Tuning a minibinder against a YopX family protein

The starting design was an 86-residue minibinder, and it had no clearly defined way of sitting on its target, a YopX family protein from Paenibacillus. All structures and binding outcomes described here were computed, not measured.

Target sequence: MVREIIFRGQRIDNGEWVFGYYWQNCGGAFIQSREGSVYAGIHEVNPDTVGQYFGLKDAIETKLFPGDIIKTKHVRSTGEGFEIEDYEKIGVLEYYHGYHFGPRLRWKKGHMMIPNTSTLWRLKAEVLGSIYENPELIEV

Starting binder sequence: QEVADSENARIRWRQGDGVADITVDRFADDPPDPDNPLRTLSFRVRPPAGMQLLAAFVEDDNLVLIFVRADGELLEISVDLERLRR

Trial 1 made the substitution F57Y in the binder's fifth strand, and the result scored above the starting design. The binder now had a defined position, with Y57 lying against target W107 and M113 and hydrogen bonding to target K89. Tyrosine keeps phenylalanine's ring and adds a hydroxyl, which plausibly suited a hydrophobic patch with a lysine at its edge. This design became the current lead.

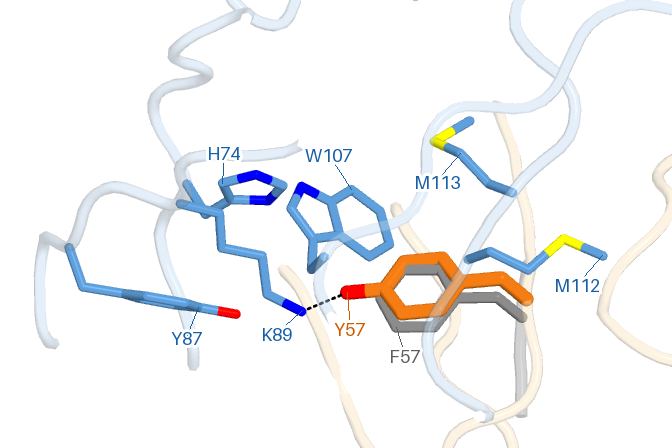
F57Y near target K89, W107 and M113, with the old side chain in gray, the new one in orange and target residues in blue. Dashes in these pictures mark polar contacts in a single prediction; the text follows the consensus of the predictions, so the two can differ.

In trial 2, the binder loop substitution E7D left predicted binding about the same. Glutamate had touched target G110 and M112 and hydrogen bonded to the G110 backbone. The shorter aspartate kept only the M112 contact, suggesting that the hydrogen bond mattered little. The current lead kept E7.

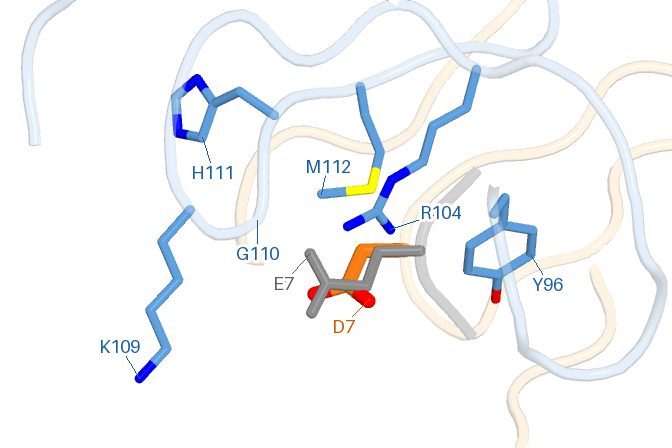
E7D beside target G110, H111 and M112.

Trial 3 put L74Y into the binder's seventh strand and gave a poorer predicted binder. Leucine had rested against R122 and L123 on a target helix. With tyrosine, the binder could no longer be placed reliably, perhaps because the larger, more polar ring did not fit there. It was dropped.

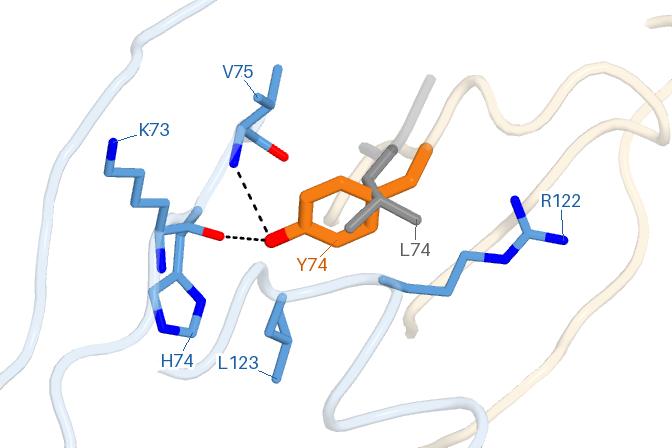
L74Y with target V75, R122 and L123.

Trial 4, E59H in the fifth strand, scored far below the current lead. Binder E59 had formed a salt bridge with target K89 and a hydrogen bond with target H111. Histidine, usually uncharged, cannot replace that negative charge, and the variant had no dependable binding position.

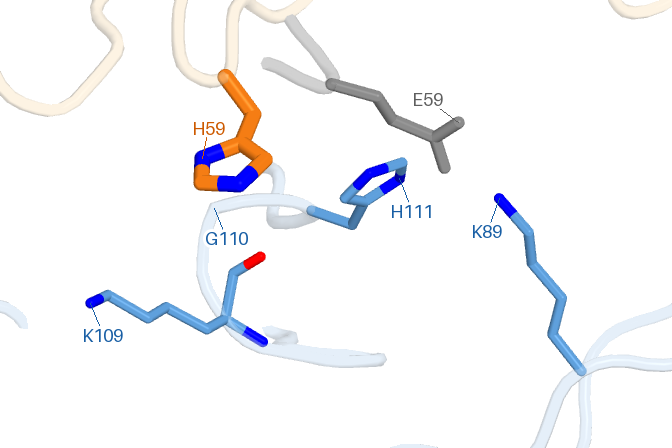
E59H near target K89 and H111.

With E59G in trial 5, the design was expected to be a weaker binder than the current lead. Glycine only grazed target G110 and H111, and binder E7 lost its hydrogen bond to the target G110 backbone. Both replacements at position 59 removed the carboxylate, so its pairing with target K89 and H111 was probably valuable. Glutamate stayed.

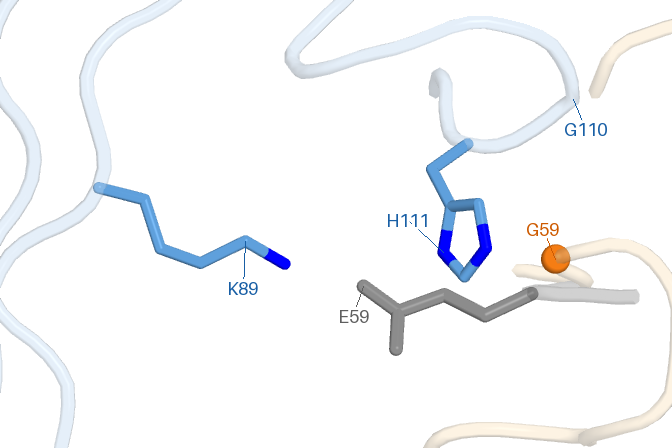
E59G with target K89, G110 and H111.

Trial 6 tried L74I, which produced a better predicted binder and became the current lead. The side chain's contact shifted from target R122 and L123 to target V75, on a strand. Isoleucine is the same size as leucine but branches closer to the backbone, a shape that favors strands and may have fitted this spot better than either leucine or tyrosine.

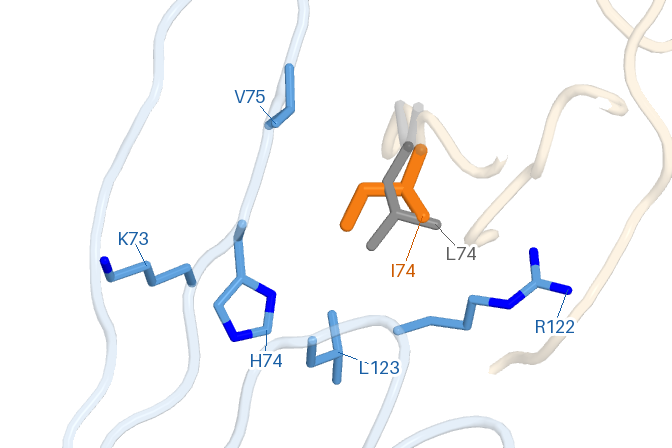
L74I among target V75, R122 and L123.

L54E, in the fifth strand, scored about level with the current lead in trial 7. Leucine had leaned on target R122. Glutamate kept that contact and added a salt bridge to it and a hydrogen bond to target S118, while binder I74 also reached R122. The cost of taking a charged group out of water may have offset these gains. The substitution was not kept.

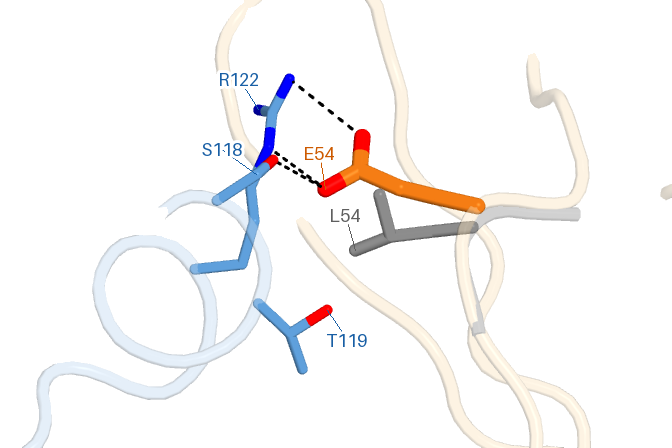
L54E beside target S118, T119 and R122.

Trial 8 repeated E7D on the newer lead, and again the prediction hardly moved. Aspartate touched both target G110 and M112 this time, but lacked glutamate's hydrogen bond to the G110 backbone. Either acidic side chain seemed acceptable, and E7 remained.

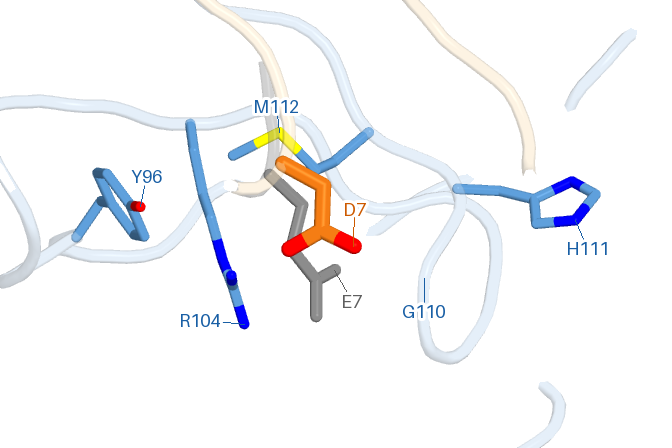
E7D near target R104, G110 and M112.

In trial 9, the loop substitution D60Q made a poorer predicted binder and was set aside. Aspartate had hydrogen bonded to target H111, whereas glutamine found no lasting partner. Binder D5 also stopped resting against target Y99. The short, charged side chain may have been better placed to meet the histidine than a longer, neutral one.

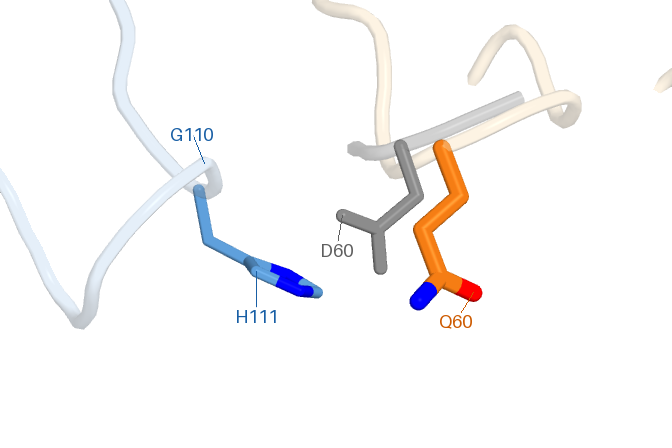
D60Q with target G110 and H111.

Trial 10, A55S in the fifth strand, made no real difference to predicted binding. Alanine and serine each just brushed target T119, so the added hydroxyl apparently found nothing useful to do. The current lead was unchanged.

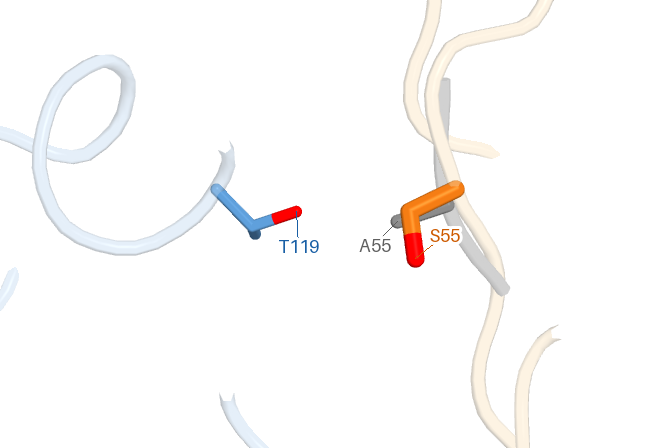
A55S next to target T119.

Trial 11 introduced D5Y in the binder's first strand, and the design was expected to be a stronger binder. Aspartate had contacted target Y99, H100 and I114, with a hydrogen bond to Y99 and a backbone-to-backbone one with I114. Tyrosine lay against Y99 alone. Elsewhere, the backbone of binder N8 gained a hydrogen bond to Y99, binder P34 lost touch with Y99, and binder Y57 lost its hydrogen bond to target K89. Contact between two aromatic rings may have helped, but the contacts do not readily explain the gain. D5Y was carried forward.

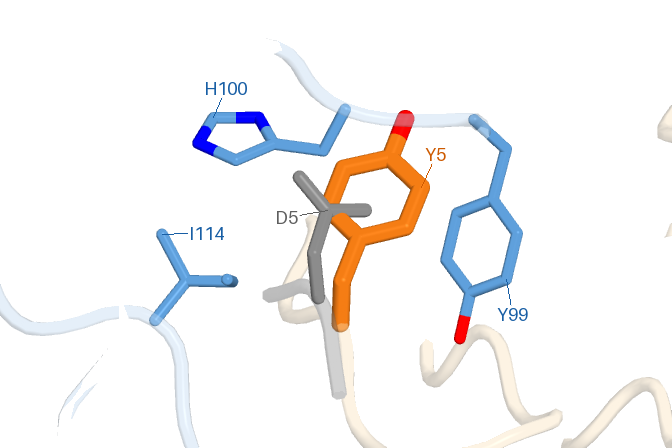
D5Y with target Y99, H100 and I114.

A55F scored below the current lead in trial 12. Alanine had only skimmed target M113 and T119, while phenylalanine pressed against both, and binder D60 gained contact with target H111. More contact did not mean a better prediction, possibly because the ring crowded a space suited to something small. Alanine stayed.

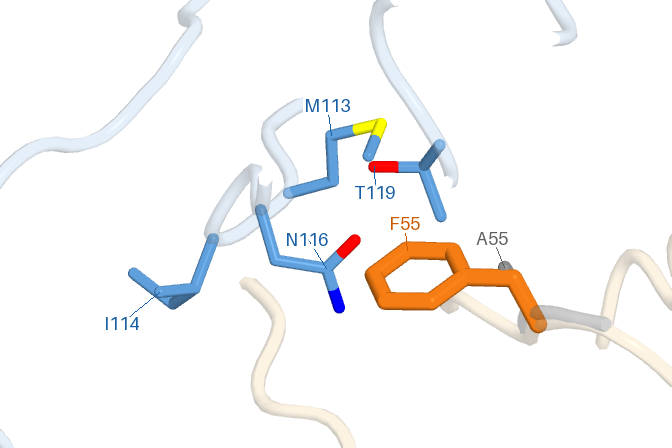
A55F near target M113 and T119.

Trial 13 lengthened a binder loop residue with N8Q, giving a better predicted binder that became the current lead. Both residues hydrogen bonded to target Y99 through their backbone. The differences lay elsewhere: binder Y5 gained contact with target I114, binder P31 and P32 met target G98, and binder E7 lost a salt bridge to target R104. Glutamine probably acted indirectly, by changing how this region settled against the target loop.

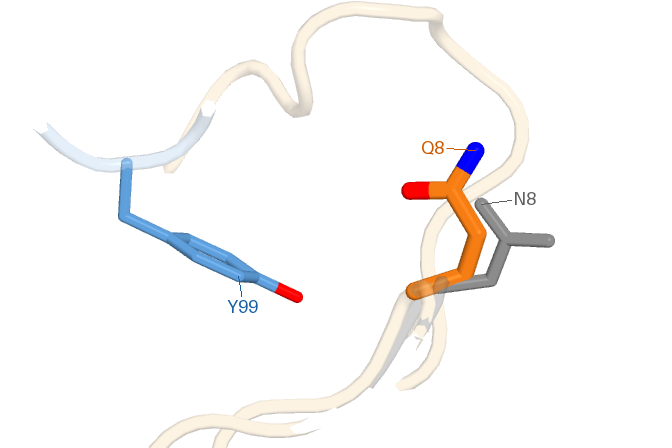
N8Q beside target Y99.

In trial 14, Q8M was expected to be a weaker binder and was discarded. The backbone hydrogen bond to target Y99 survived, but binder Y5 lost both its packing and its backbone hydrogen bond with target I114, and binder P31 left target G98. Methionine has similar length but no amide, and asparagine has the amide but less reach, so both features may have mattered.

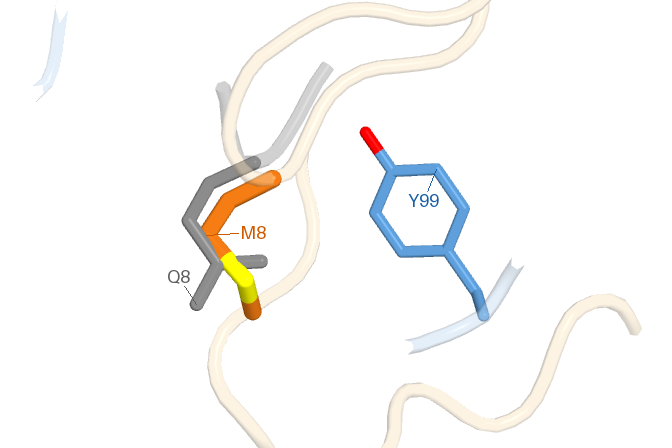
Q8M next to target Y99.

Trial 15 changed another binder loop with P32N, which scored below the current lead. Proline had nestled against target G98 and Y99, while asparagine made no consistent contact. Backbone hydrogen bonds also disappeared between binder Y5 and target I114, and from binder S6 and A9 to target Y99. The rigid proline ring may have supported that whole network, and it was retained.

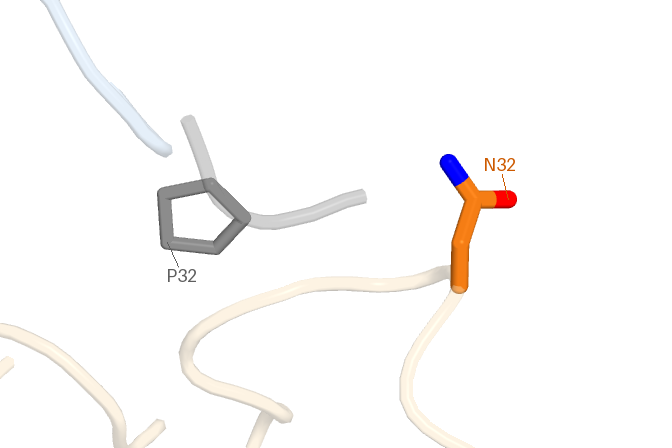
P32N, with the old binder laid onto the new pose and no target residue close enough to be drawn.

Trial 16 returned to A55F, and it was again a poorer predicted binder. Where alanine had lightly touched target T119, the ring contacted both M113 and T119. Binder Y5 gained target H100 but lost its packing and backbone bond with target I114, and binder S6 lost a hydrogen bond to the target M112 backbone. Bulk here seemed to disturb the first strand's fit, and A55 remained.

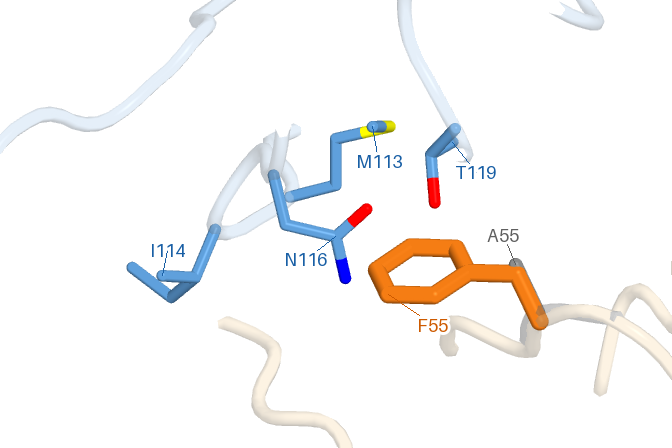
A55F with target M113, I114 and T119.

Trial 17 combined Y57E+I74L and scored far below the current lead. Binder Y57 had lain against target W107 and M113, and I74 against target V75, but the variant had no well-defined position. Swapping a ring for a charge beside a hydrophobic patch was a likely cost, and leucine had earlier scored below isoleucine. Their shares of the loss could not be separated, and neither was kept.

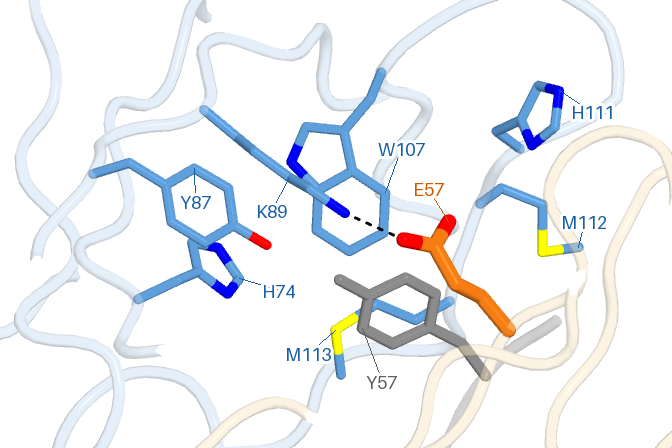
Y57E near target K89, W107 and M113.

In trial 18, L54E+R69Y yielded a better predicted binder, and both substitutions entered the current lead. Binder E54 kept leucine's contact with target R122, adding a salt bridge to it and a hydrogen bond to target S118. In the sixth strand, binder R69 had grazed R122, whereas Y69 had no stable target contact. Binder I74 gained R122, and Y57 lost target M113. Removing a positive charge near the target arginine may have complemented the new salt bridge. However, L54E alone had changed little on an earlier lead and R69Y was never tried alone, so the credit belongs to the pair.

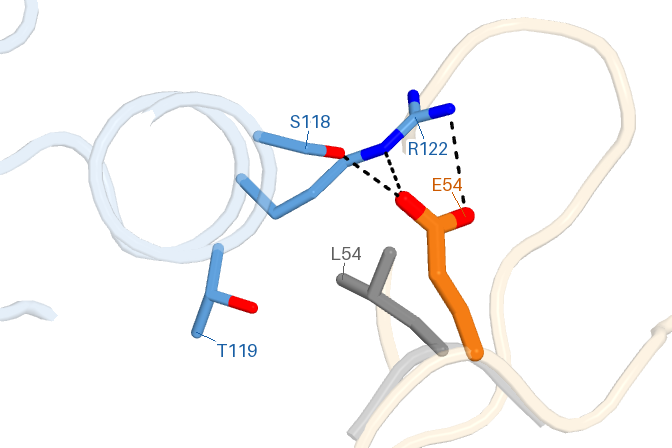
L54E with target S118, T119 and R122.

Trial 19, A56K+L75V in the fifth and seventh strands, was expected to be a much weaker binder and was not adopted. Binder A56 had brushed target M113, while lysine found no steady partner. Binder L75 had spanned target V75, R76 and S77, while valine reached only the latter two. New hydrogen bonds ran from binder E7 to target G110 and from binder E54 to target T119. But binder Y5 lost its backbone bond with target I114, and binder P32 and I74 lost target G98 and V75, respectively. An unpartnered charge, a shorter hydrophobic side chain or both could have been responsible.

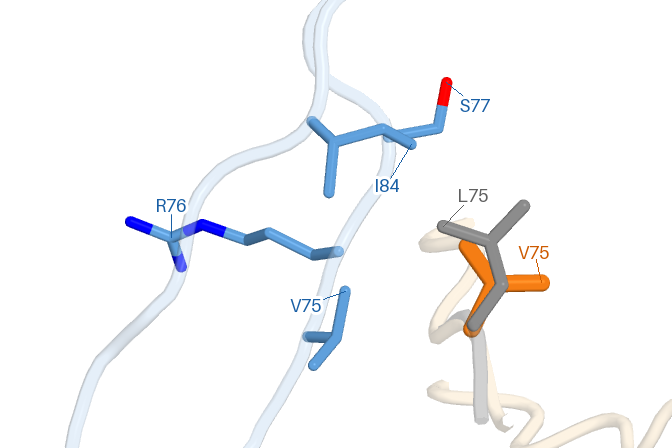
L75V beside target V75, R76 and S77.

The best design overall came from trial 18 and carried D5Y+N8Q+L54E+F57Y+R69Y+L74I. It scored far above the starting design and had a confidently predicted interface.

Final binder sequence: QEVAYSEQARIRWRQGDGVADITVDRFADDPPDPDNPLRTLSFRVRPPAGMQLEAAYVEDDNLVLIFVYADGEILEISVDLERLRR

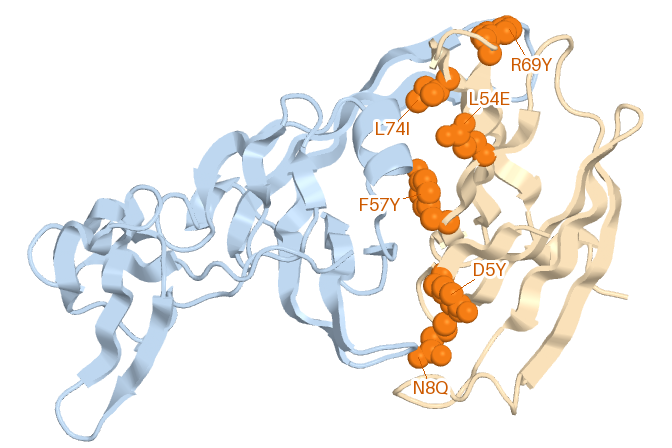
The whole final complex, with the target in pale blue, the binder in pale orange and side chains that differ from the start as orange spheres.

The predictions favored a binder that held several parts of this target together. Along the target strand from H74 to S77, binder E76 paired backbone to backbone with V75 and S77, beside the hydrophobic binder residues I74 and L75. At the target helix, binder I66 and V68 met L123 and R122, and an acidic binder residue at 54 was favored together with tyrosine in place of arginine at 69. Binder position 57 did best with tyrosine against target W107, while positions 59 and 60 called for acidic side chains facing target K89 and H111.

Around target G98 and Y99, the predictions favored tyrosine at binder position 5, glutamine at 8 and proline at 32, with the binder backbone hydrogen bonding to target Y99 and I114. Binder position 7 accepted either acid, and 55 accepted alanine or serine. The changes to avoid in the binder were large rings at 55 or 74, loss of the acid at 59 or 60, methionine at 8, asparagine at 32, and the pairs Y57E+I74L and A56K+L75V.